# Editing a Minibinder Against a Rap1a Immunity Protein

The target is a Rap1a immunity protein domain-containing protein from unclassified *Colwellia*, and the binder is a 63-residue minibinder.

Target sequence: MKILIFLALLSAPFFSQATDTASDLLSDCQAVLDYTDLGQKPKMTPFTACVSYIQGVIDVSTLYSADEFKTPGTLRYCVPNESTNLQIIRVFMKYAKDNPHRLHAPRGAILVLSLQNSFPCKA

Starting binder sequence: MRRRRRRFLSKGARFRYLQAKYKEKGLSEEQEDKFLKEMVEYLKLAPDEDTEEEMERLEEALD

Structure prediction before any mutation:
Amino acid sequence: MKILIFLALLSAPFFSQATDTASDLLSDCQAVLDYTDLGQKPKMTPFTACVSYIQGVIDVSTLYSADEFKTPGTLRYCVPNESTNLQIIRVFMKYAKDNPHRLHAPRGAILVLSLQNSFPCKA
Amino acid sequence: MRRRRRRFLSKGARFRYLQAKYKEKGLSEEQEDKFLKEMVEYLKLAPDEDTEEEMERLEEALD
């Protein structure tokens, strides 16, 4: 009886997988790299969550990078035409793993920071 | 390139639509494998590329 109550309490905090932190995105995108790099078939939900989120941010930033929107330089990053969607996932993953102190922050902010760090726009 | 194909629709939102579709439907192992294979092909593309054909293939894998 008491052991079951403690086990339930220990498992309840993990429902935070519904939060939108960089840690959540890291976990989702690990499923992508495990498949592409190691052949490990992923669970579908984290795989598609990673790709959909990354693509959503790229879609918005691509619009902000176009001259017609005049996006301020402090919000921009400049992904080379040769880059792939997979490379962008790898850039985020390295940044997140190298910066564990930022993993509690919003995933979109950390994703943008990682892209600015790796793909700064030229002055 | 004359087509007004580029709409300010989010590809990310389209992926969320695909996710919702397969969660409601449930996929066979064969459908999952086909979808994942097409996702890898999508991931090889550049962000700026016209991905409409790959997005259609992704949706077809759920049929």

The structures and binding outcomes below are all computed estimates, not measurements, and only experiments could confirm them.

## 1. M39→R + A46→H

M39, on the binder's helix 3, packs against the target's F47 and V51. A46, in the loop that follows, only grazes the target around N81 to N85. Upon M39→R + A46→H, the complex with the target is predicted to form far less readily, so the starting design stays the best so far. The mutant's pose is too uncertain to read contacts from. A likely problem is arginine's charge, which suits the nonpolar surface of F47 and V51 poorly.

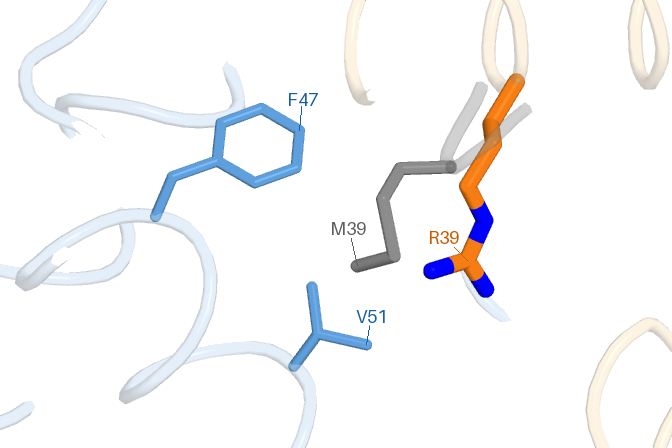
Close-up of M39→R, laid onto the earlier design's pose, with the old side chain gray, the new one orange and the target's F47 and V51 blue. The close-ups each come from a single predicted structure, whose polar contacts are dashed; the discussion ignores those that don't recur across predictions.

## 2. K11→S + F35→Y + M39→L

K11, on helix 2, packs on the target's Q55 and D59, and its backbone hydrogen-bonds to D59. On helix 3, F35 packs on M44 and T48, and M39 on F47 and V51. The K11→S + F35→Y + M39→L variant shows far poorer predicted binding, and the best design so far is unchanged. No trustworthy pose emerges here either. Serine is short and uncharged, so losing lysine's positive charge near the acidic D59 may contribute.

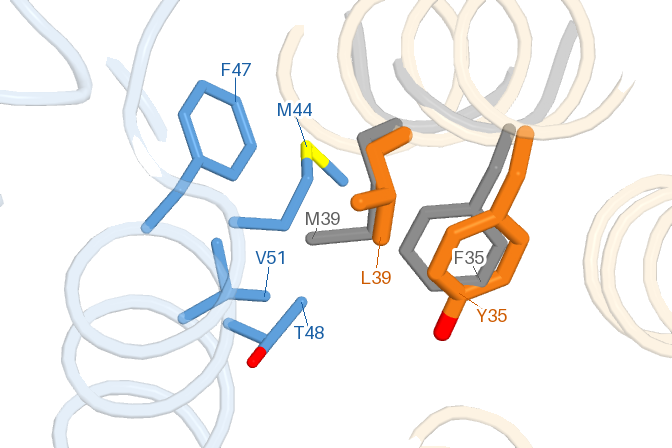
Close-up of F35→Y and M39→L, with the target's M44, F47, T48 and V51.

## 3. Q19→E + Y42→F

Q19, on helix 2, hydrogen-bonds through its side chain to the target's T48 and to the backbone of T45. Y42, on helix 3, packs on V51 and N85, hydrogen-bonds to Q55 and makes a backbone hydrogen bond to N85. The Q19→E + Y42→F variant is predicted to bind the target better, and it becomes the best design so far. E19 now hydrogen-bonds to S52 and packs on T48 and A49. F42 gives up the tyrosine's hydrogen bond but keeps the packing and the backbone bond, which suggests that the aromatic ring matters more here than the hydroxyl.

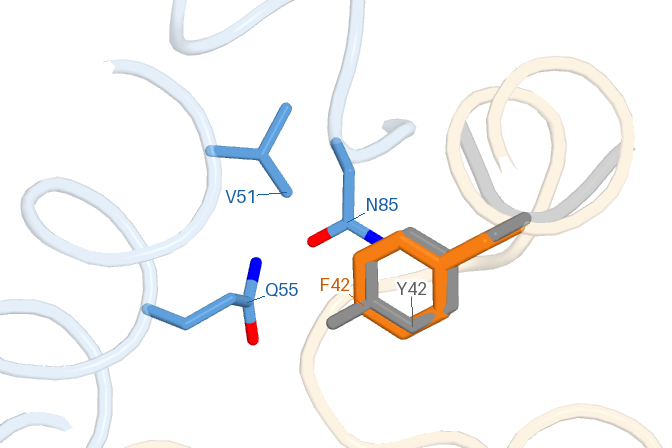
Close-up of Y42→F, with the target's V51, Q55 and N85.

## 4. K11→Y + Y22→K + P47→T

In the current pose, K11 sits just within reach of the target's Q55 and D59. Y22, also on helix 2, packs on M44 and T45, while P47, in the loop after helix 3, packs on T84 and I88. For K11→Y + Y22→K + P47→T, predicted target affinity is far lower than that of the best design so far, which stays in place. The new contacts can't be read with confidence. One plausible cost is swapping the aromatic Y22 for a charged lysine beside the nonpolar M44.

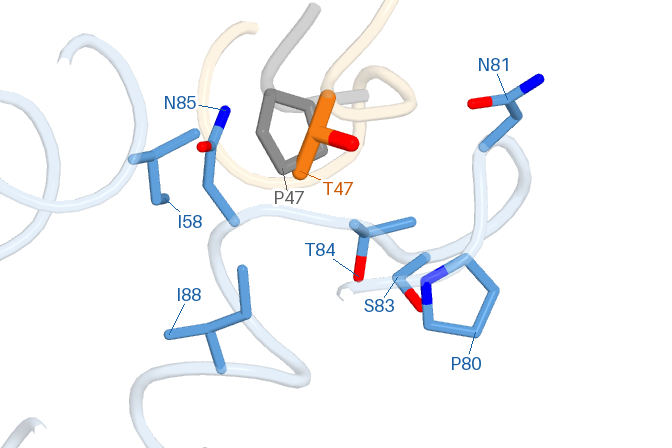
Close-up of P47→T, with the target's I58, P80, N81, S83, T84, N85 and I88.

## 5. T51→Y + E54→V

T51 lies in a loop and E54 on helix 4, and neither has a lasting contact with the target. Upon T51→Y + E54→V, the complex is predicted to form more readily, and this mutant becomes the best design so far. The new side chains don't touch the target either. Elsewhere, K11 gains a salt bridge with D59 and a hydrogen bond to Q55, while E19 loses its bond to S52. The edits' own contacts don't explain the gain.

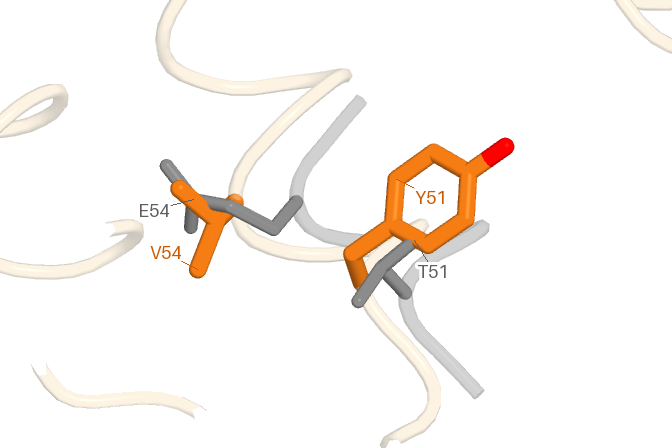
Close-up of T51→Y and E54→V, where no target residue is close enough to be drawn.

## 6. D33→Y + L36→F + L45→Y

All three residues sit on or just after helix 3. D33 forms a salt bridge with the target's K41. L36 packs on Y35, K41, P42, M44 and F47. L45 pairs with N85 through its backbone. The D33→Y + L36→F + L45→Y variant shows far poorer predicted binding and is set aside. Y33 has no steady contact, F36 no longer packs on K41 or F47, and Y45 keeps the backbone pairing. Losing the negative charge opposite K41 is a likely part of the cost.

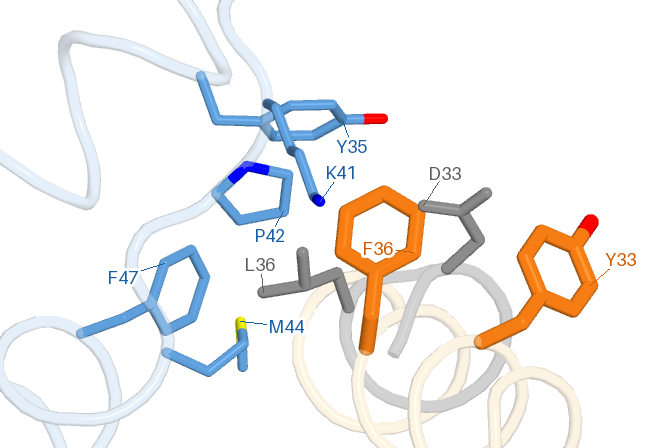
Close-up of D33→Y and L36→F, with the target's Y35, K41, P42, M44 and F47.

## 7. F15→Q + V40→W

F15, on helix 2, packs on the target's V51, S52 and Q55, and V40, on helix 3, packs on Y35. The F15→Q + V40→W variant is predicted to bind the target far worse, so the best design so far stands. Its pose is too unsure to compare contacts. Glutamine is polar and lacks the aromatic ring, so it probably makes a weaker partner for V51.

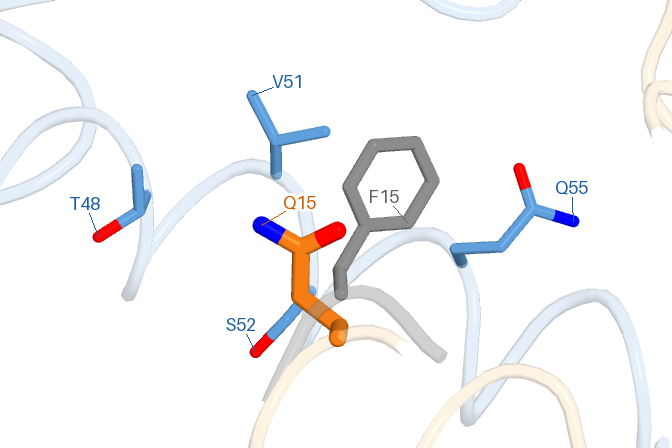
Close-up of F15→Q, with the target's T48, V51, S52 and Q55.

## 8. M39→A + A46→K

This mutant returns to M39, packed on the target's F47 and V51, and to A46, at the edge of the N81 to N85 stretch. For M39→A + A46→K, predicted target affinity is lower than that of the best design so far, which is kept. A39 still touches F47 but no longer V51, while K46 packs on E82. The smaller alanine probably leaves part of the nonpolar surface uncovered, and the new lysine contact doesn't make up for it.

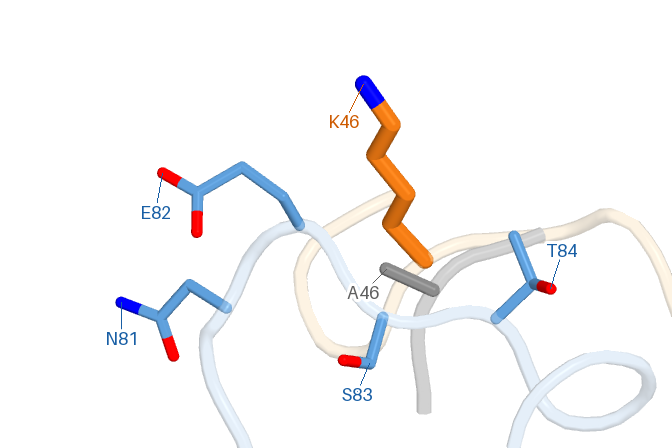
Close-up of A46→K, with the target's N81, E82, S83 and T84.

## 9. K11→F + F42→L + K44→E

K11 now holds the target's D59 by a salt bridge and a backbone hydrogen bond, and also contacts Q55. F42 packs on V51, Q55 and N85, with a backbone bond to N85, while K44, on helix 3, lies near T84. Upon K11→F + F42→L + K44→E, the complex is predicted to form far less readily, and the mutant is dropped. F11 packs on S52 and Q55 but loses D59, L42 hardly reaches V51 and N85, and E44 stays peripheral. Phenylalanine can't replace lysine's charge, and leucine lacks the aromatic ring.

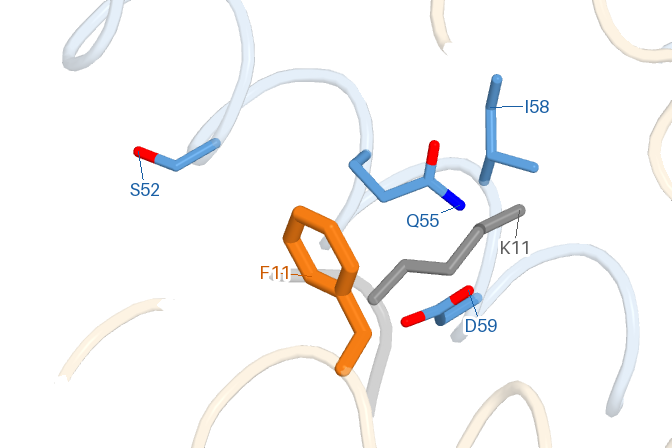
Close-up of K11→F, with the target's S52, Q55, I58 and D59.

## 10. E19→R + L36→F

E19 packs on the target's T48, and L36 on Y35, K41, P42, M44 and F47. The E19→R + L36→F variant shows far poorer predicted binding, leaving the best design so far as it was. Yet F36 keeps every one of the leucine's partners, and R19 packs on T48 and A49 and hydrogen-bonds to T48. The contacts don't explain this loss.

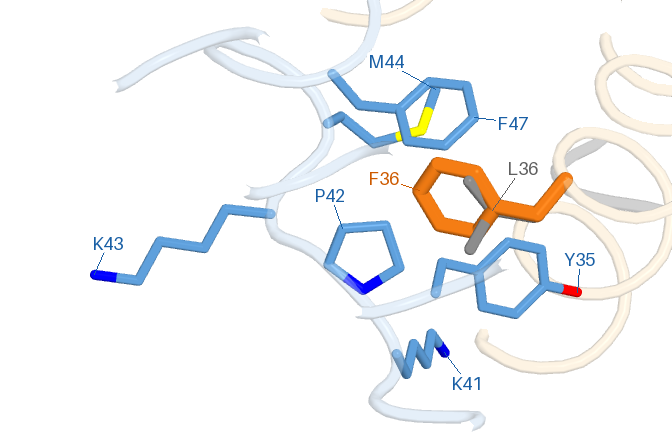
Close-up of L36→F, with the target's Y35, K41, P42, K43, M44 and F47.

## 11. L36→D + L45→Q

L36 has the same broad nonpolar contact as before, and L45 pairs with the target's N85 through its backbone. The L36→D + L45→Q variant is predicted to bind the target far worse and isn't carried forward. D36 gains a salt bridge with K41 but otherwise packs only on M44, while Q45 keeps the backbone pairing. A charged side chain is probably a poor trade for leucine's packing on Y35, P42 and F47.

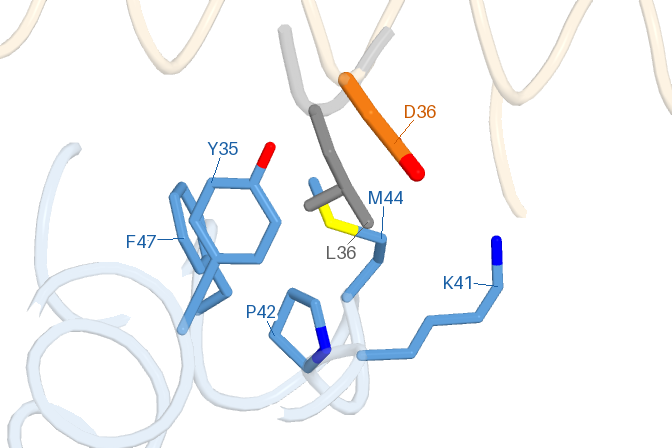
Close-up of L36→D, with the target's Y35, K41, P42, M44 and F47.

## 12. G12→D + L43→F

G12, on helix 2, has no side chain, and its backbone hydrogen-bonds to the target's S52 and D59. L43, on helix 3, packs on N85 and L86 and pairs with them backbone to backbone. For G12→D + L43→F, predicted target affinity is far lower than that of the best design so far, which remains. The pose isn't reliable enough to show new contacts. An aspartate placed near the target's own D59 may be repelled, as both are acidic.

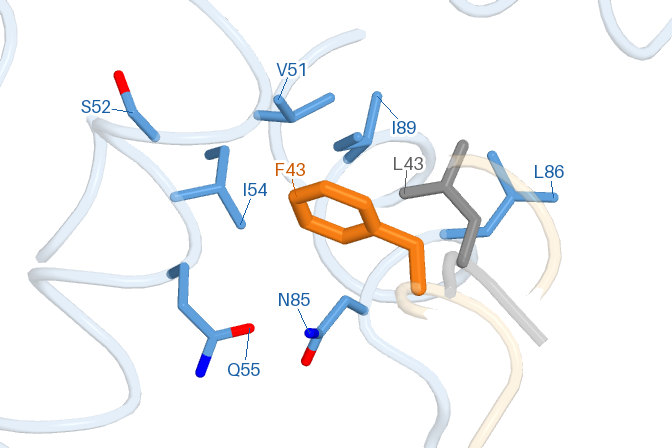
Close-up of L43→F, with the target's V51, S52, I54, Q55, N85, L86 and I89.

## 13. G12→E + F35→Y + F42→Y

G12 bonds to the target's S52 and D59 through its backbone, F35 packs on M44, and F42 packs on V51, Q55 and N85. Upon G12→E + F35→Y + F42→Y, the complex is predicted to form less readily, and the mutant is rejected. E12 packs on G56, Y35 still packs on M44, and Y42 recovers a hydrogen bond to Q55. K11, however, loses its salt bridge with D59 and its bond to Q55. Another acidic side chain near D59 is a plausible cause.

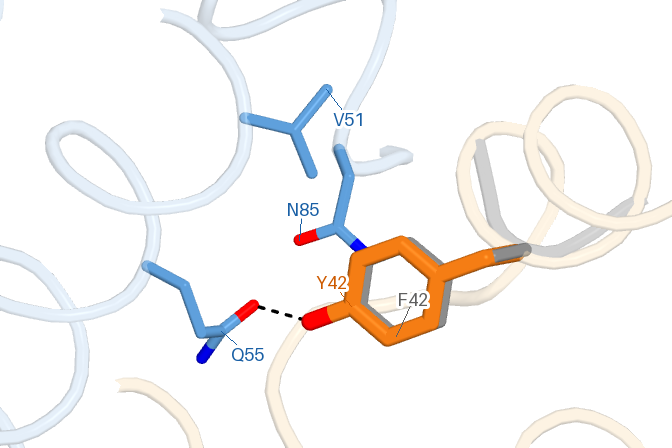
Close-up of F42→Y, with the target's V51, Q55 and N85.

## 14. E29→Q + K44→H

Both residues are on helix 3 and at the margin of the interface: E29 comes near the target's K41, and K44 near T84. The E29→Q + K44→H variant shows about the same predicted binding, so the best design so far is retained. Q29 and H44 remain marginal, with H44 also nearing L86. Side chains with so little contact probably have little to lose.

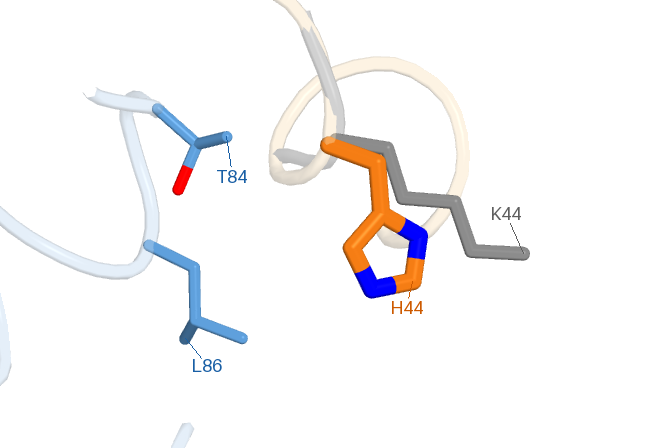
Close-up of K44→H, with the target's T84 and L86.

## 15. M39→W + F42→N

M39 packs on the target's F47 and V51, and F42 on V51, Q55 and N85. The M39→W + F42→N variant is predicted to bind the target far worse, and the best design so far holds. The predicted pose is too doubtful to show what replaces those contacts. Asparagine is small and polar, so it probably can't stand in for phenylalanine against V51.

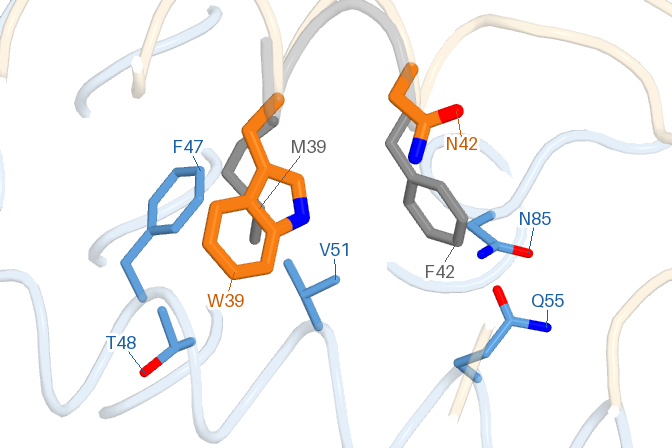
Close-up of M39→W and F42→N, with the target's F47, T48, V51, Q55 and N85.

## 16. Y22→I + E29→D + A46→R

Y22 packs on the target's M44 and T48, and its side chain hydrogen-bonds to T48 and to the backbone of M44. E29 lies near K41, and A46 near N81 to N85. For Y22→I + E29→D + A46→R, predicted target affinity is higher than that of the best design so far, and this mutant takes its place. I22 keeps only the T48 packing, but D29 forms a salt bridge with K41, and R46's side chain hydrogen-bonds to the backbone of N81. These two new polar contacts may outweigh the tyrosine's losses.

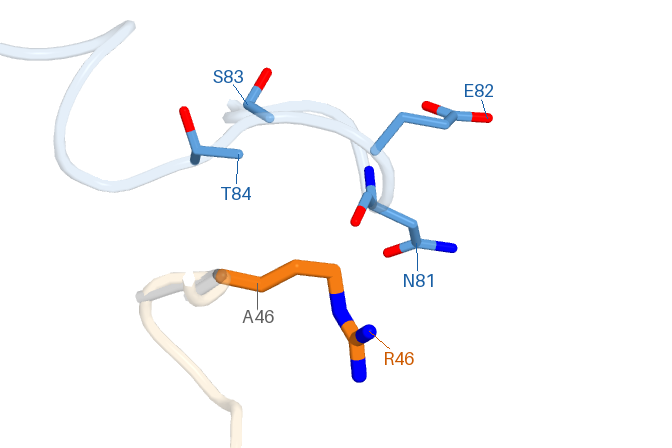
Close-up of A46→R, with the target's N81, E82, S83 and T84.

## 17. K11→P + K23→E

K11 packs on and hydrogen-bonds to the target's Q55, and K23, also on helix 2, packs on T45. Upon K11→P + K23→E, the complex is predicted to form far less readily, so the mutant goes no further. P11 and E23 both fall back to marginal contact, and D29 loses its salt bridge with K41. Proline lacks lysine's charge and tends to disturb helices, which may explain part of the drop.

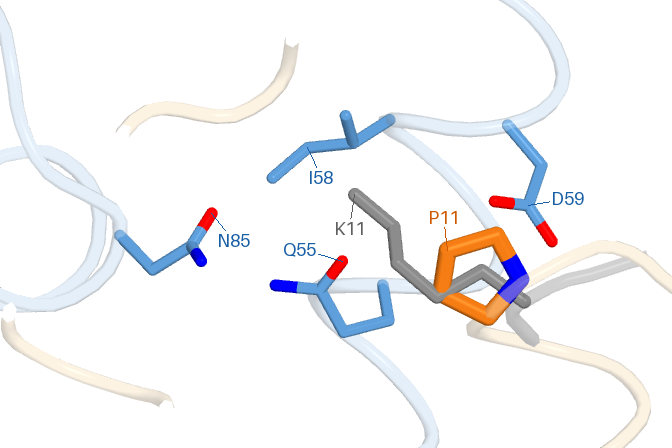
Close-up of K11→P, with the target's Q55, I58, D59 and N85.

## 18. F42→L + P47→A

F42 packs on the target's V51, Q55 and N85, and P47 packs on I58 and T84. The F42→L + P47→A variant shows far poorer predicted binding and is not kept. L42 retains the backbone bond to N85 but loses the packing. A47 makes backbone bonds with N81 and S83, yet no longer reaches I58 or T84. Losing the aromatic ring at 42 is a likely contributor.

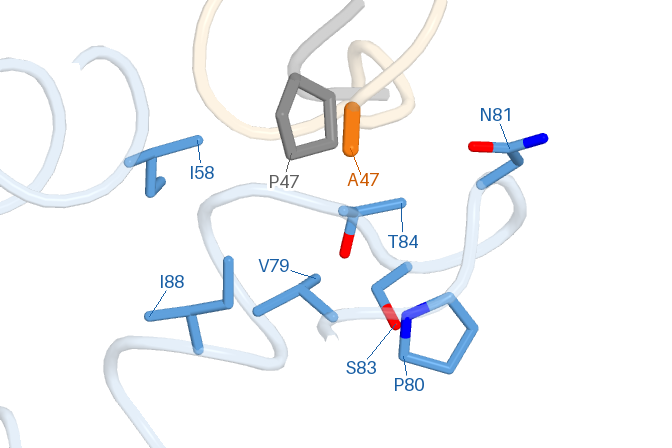
Close-up of P47→A, with the target's I58, V79, P80, N81, S83, T84 and I88.

## The best design

The best design overall is the mutant from trial 16. It combines Q19→E, Y22→I, E29→D, Y42→F, A46→R, T51→Y and E54→V, and is predicted to bind far better than the starting design.

Final binder sequence: MRRRRRRFLSKGARFRYLEAKIKEKGLSDEQEDKFLKEMVEFLKLRPDEDYEEVMERLEEALD

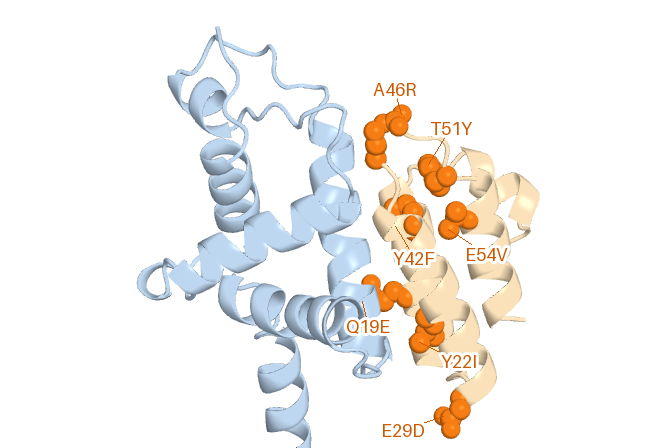
The whole final complex, with the target pale blue, the binder pale orange and the side chains that differ from the start shown as orange spheres.

## What this target wants from a binder

The predictions favor a nonpolar face on helix 3. L36 covers the target's Y35, P42, M44 and F47, M39 covers F47 and V51, and F42 lies against V51, Q55 and N85. Every replacement tried at 36 or 39 comes with a loss, whether charged, smaller or aromatic. At 42, phenylalanine is favored, and mutants with leucine, asparagine or a return to tyrosine all do worse. F15 adds aromatic packing from helix 2.

Charge matters around the edges. Acidic residues at 29, 32 and 33 suit the target's K41, and lysine at 11 suits the region of Q55 and D59. Glycine is the safer choice at 12, since both acidic replacements there accompany losses. Arginine at 46 can reach the backbone of N81, and the backbones of L43 and L45 pair with the target near N85.

What to avoid, then, is charge in the nonpolar patch, acidic side chains near D59, and the loss of lysine at 11. Because the edits were always made in groups, these lessons are patterns rather than proofs for single residues. The gain that came with T51→Y + E54→V, far from any contact, is a reminder that the interface doesn't explain everything.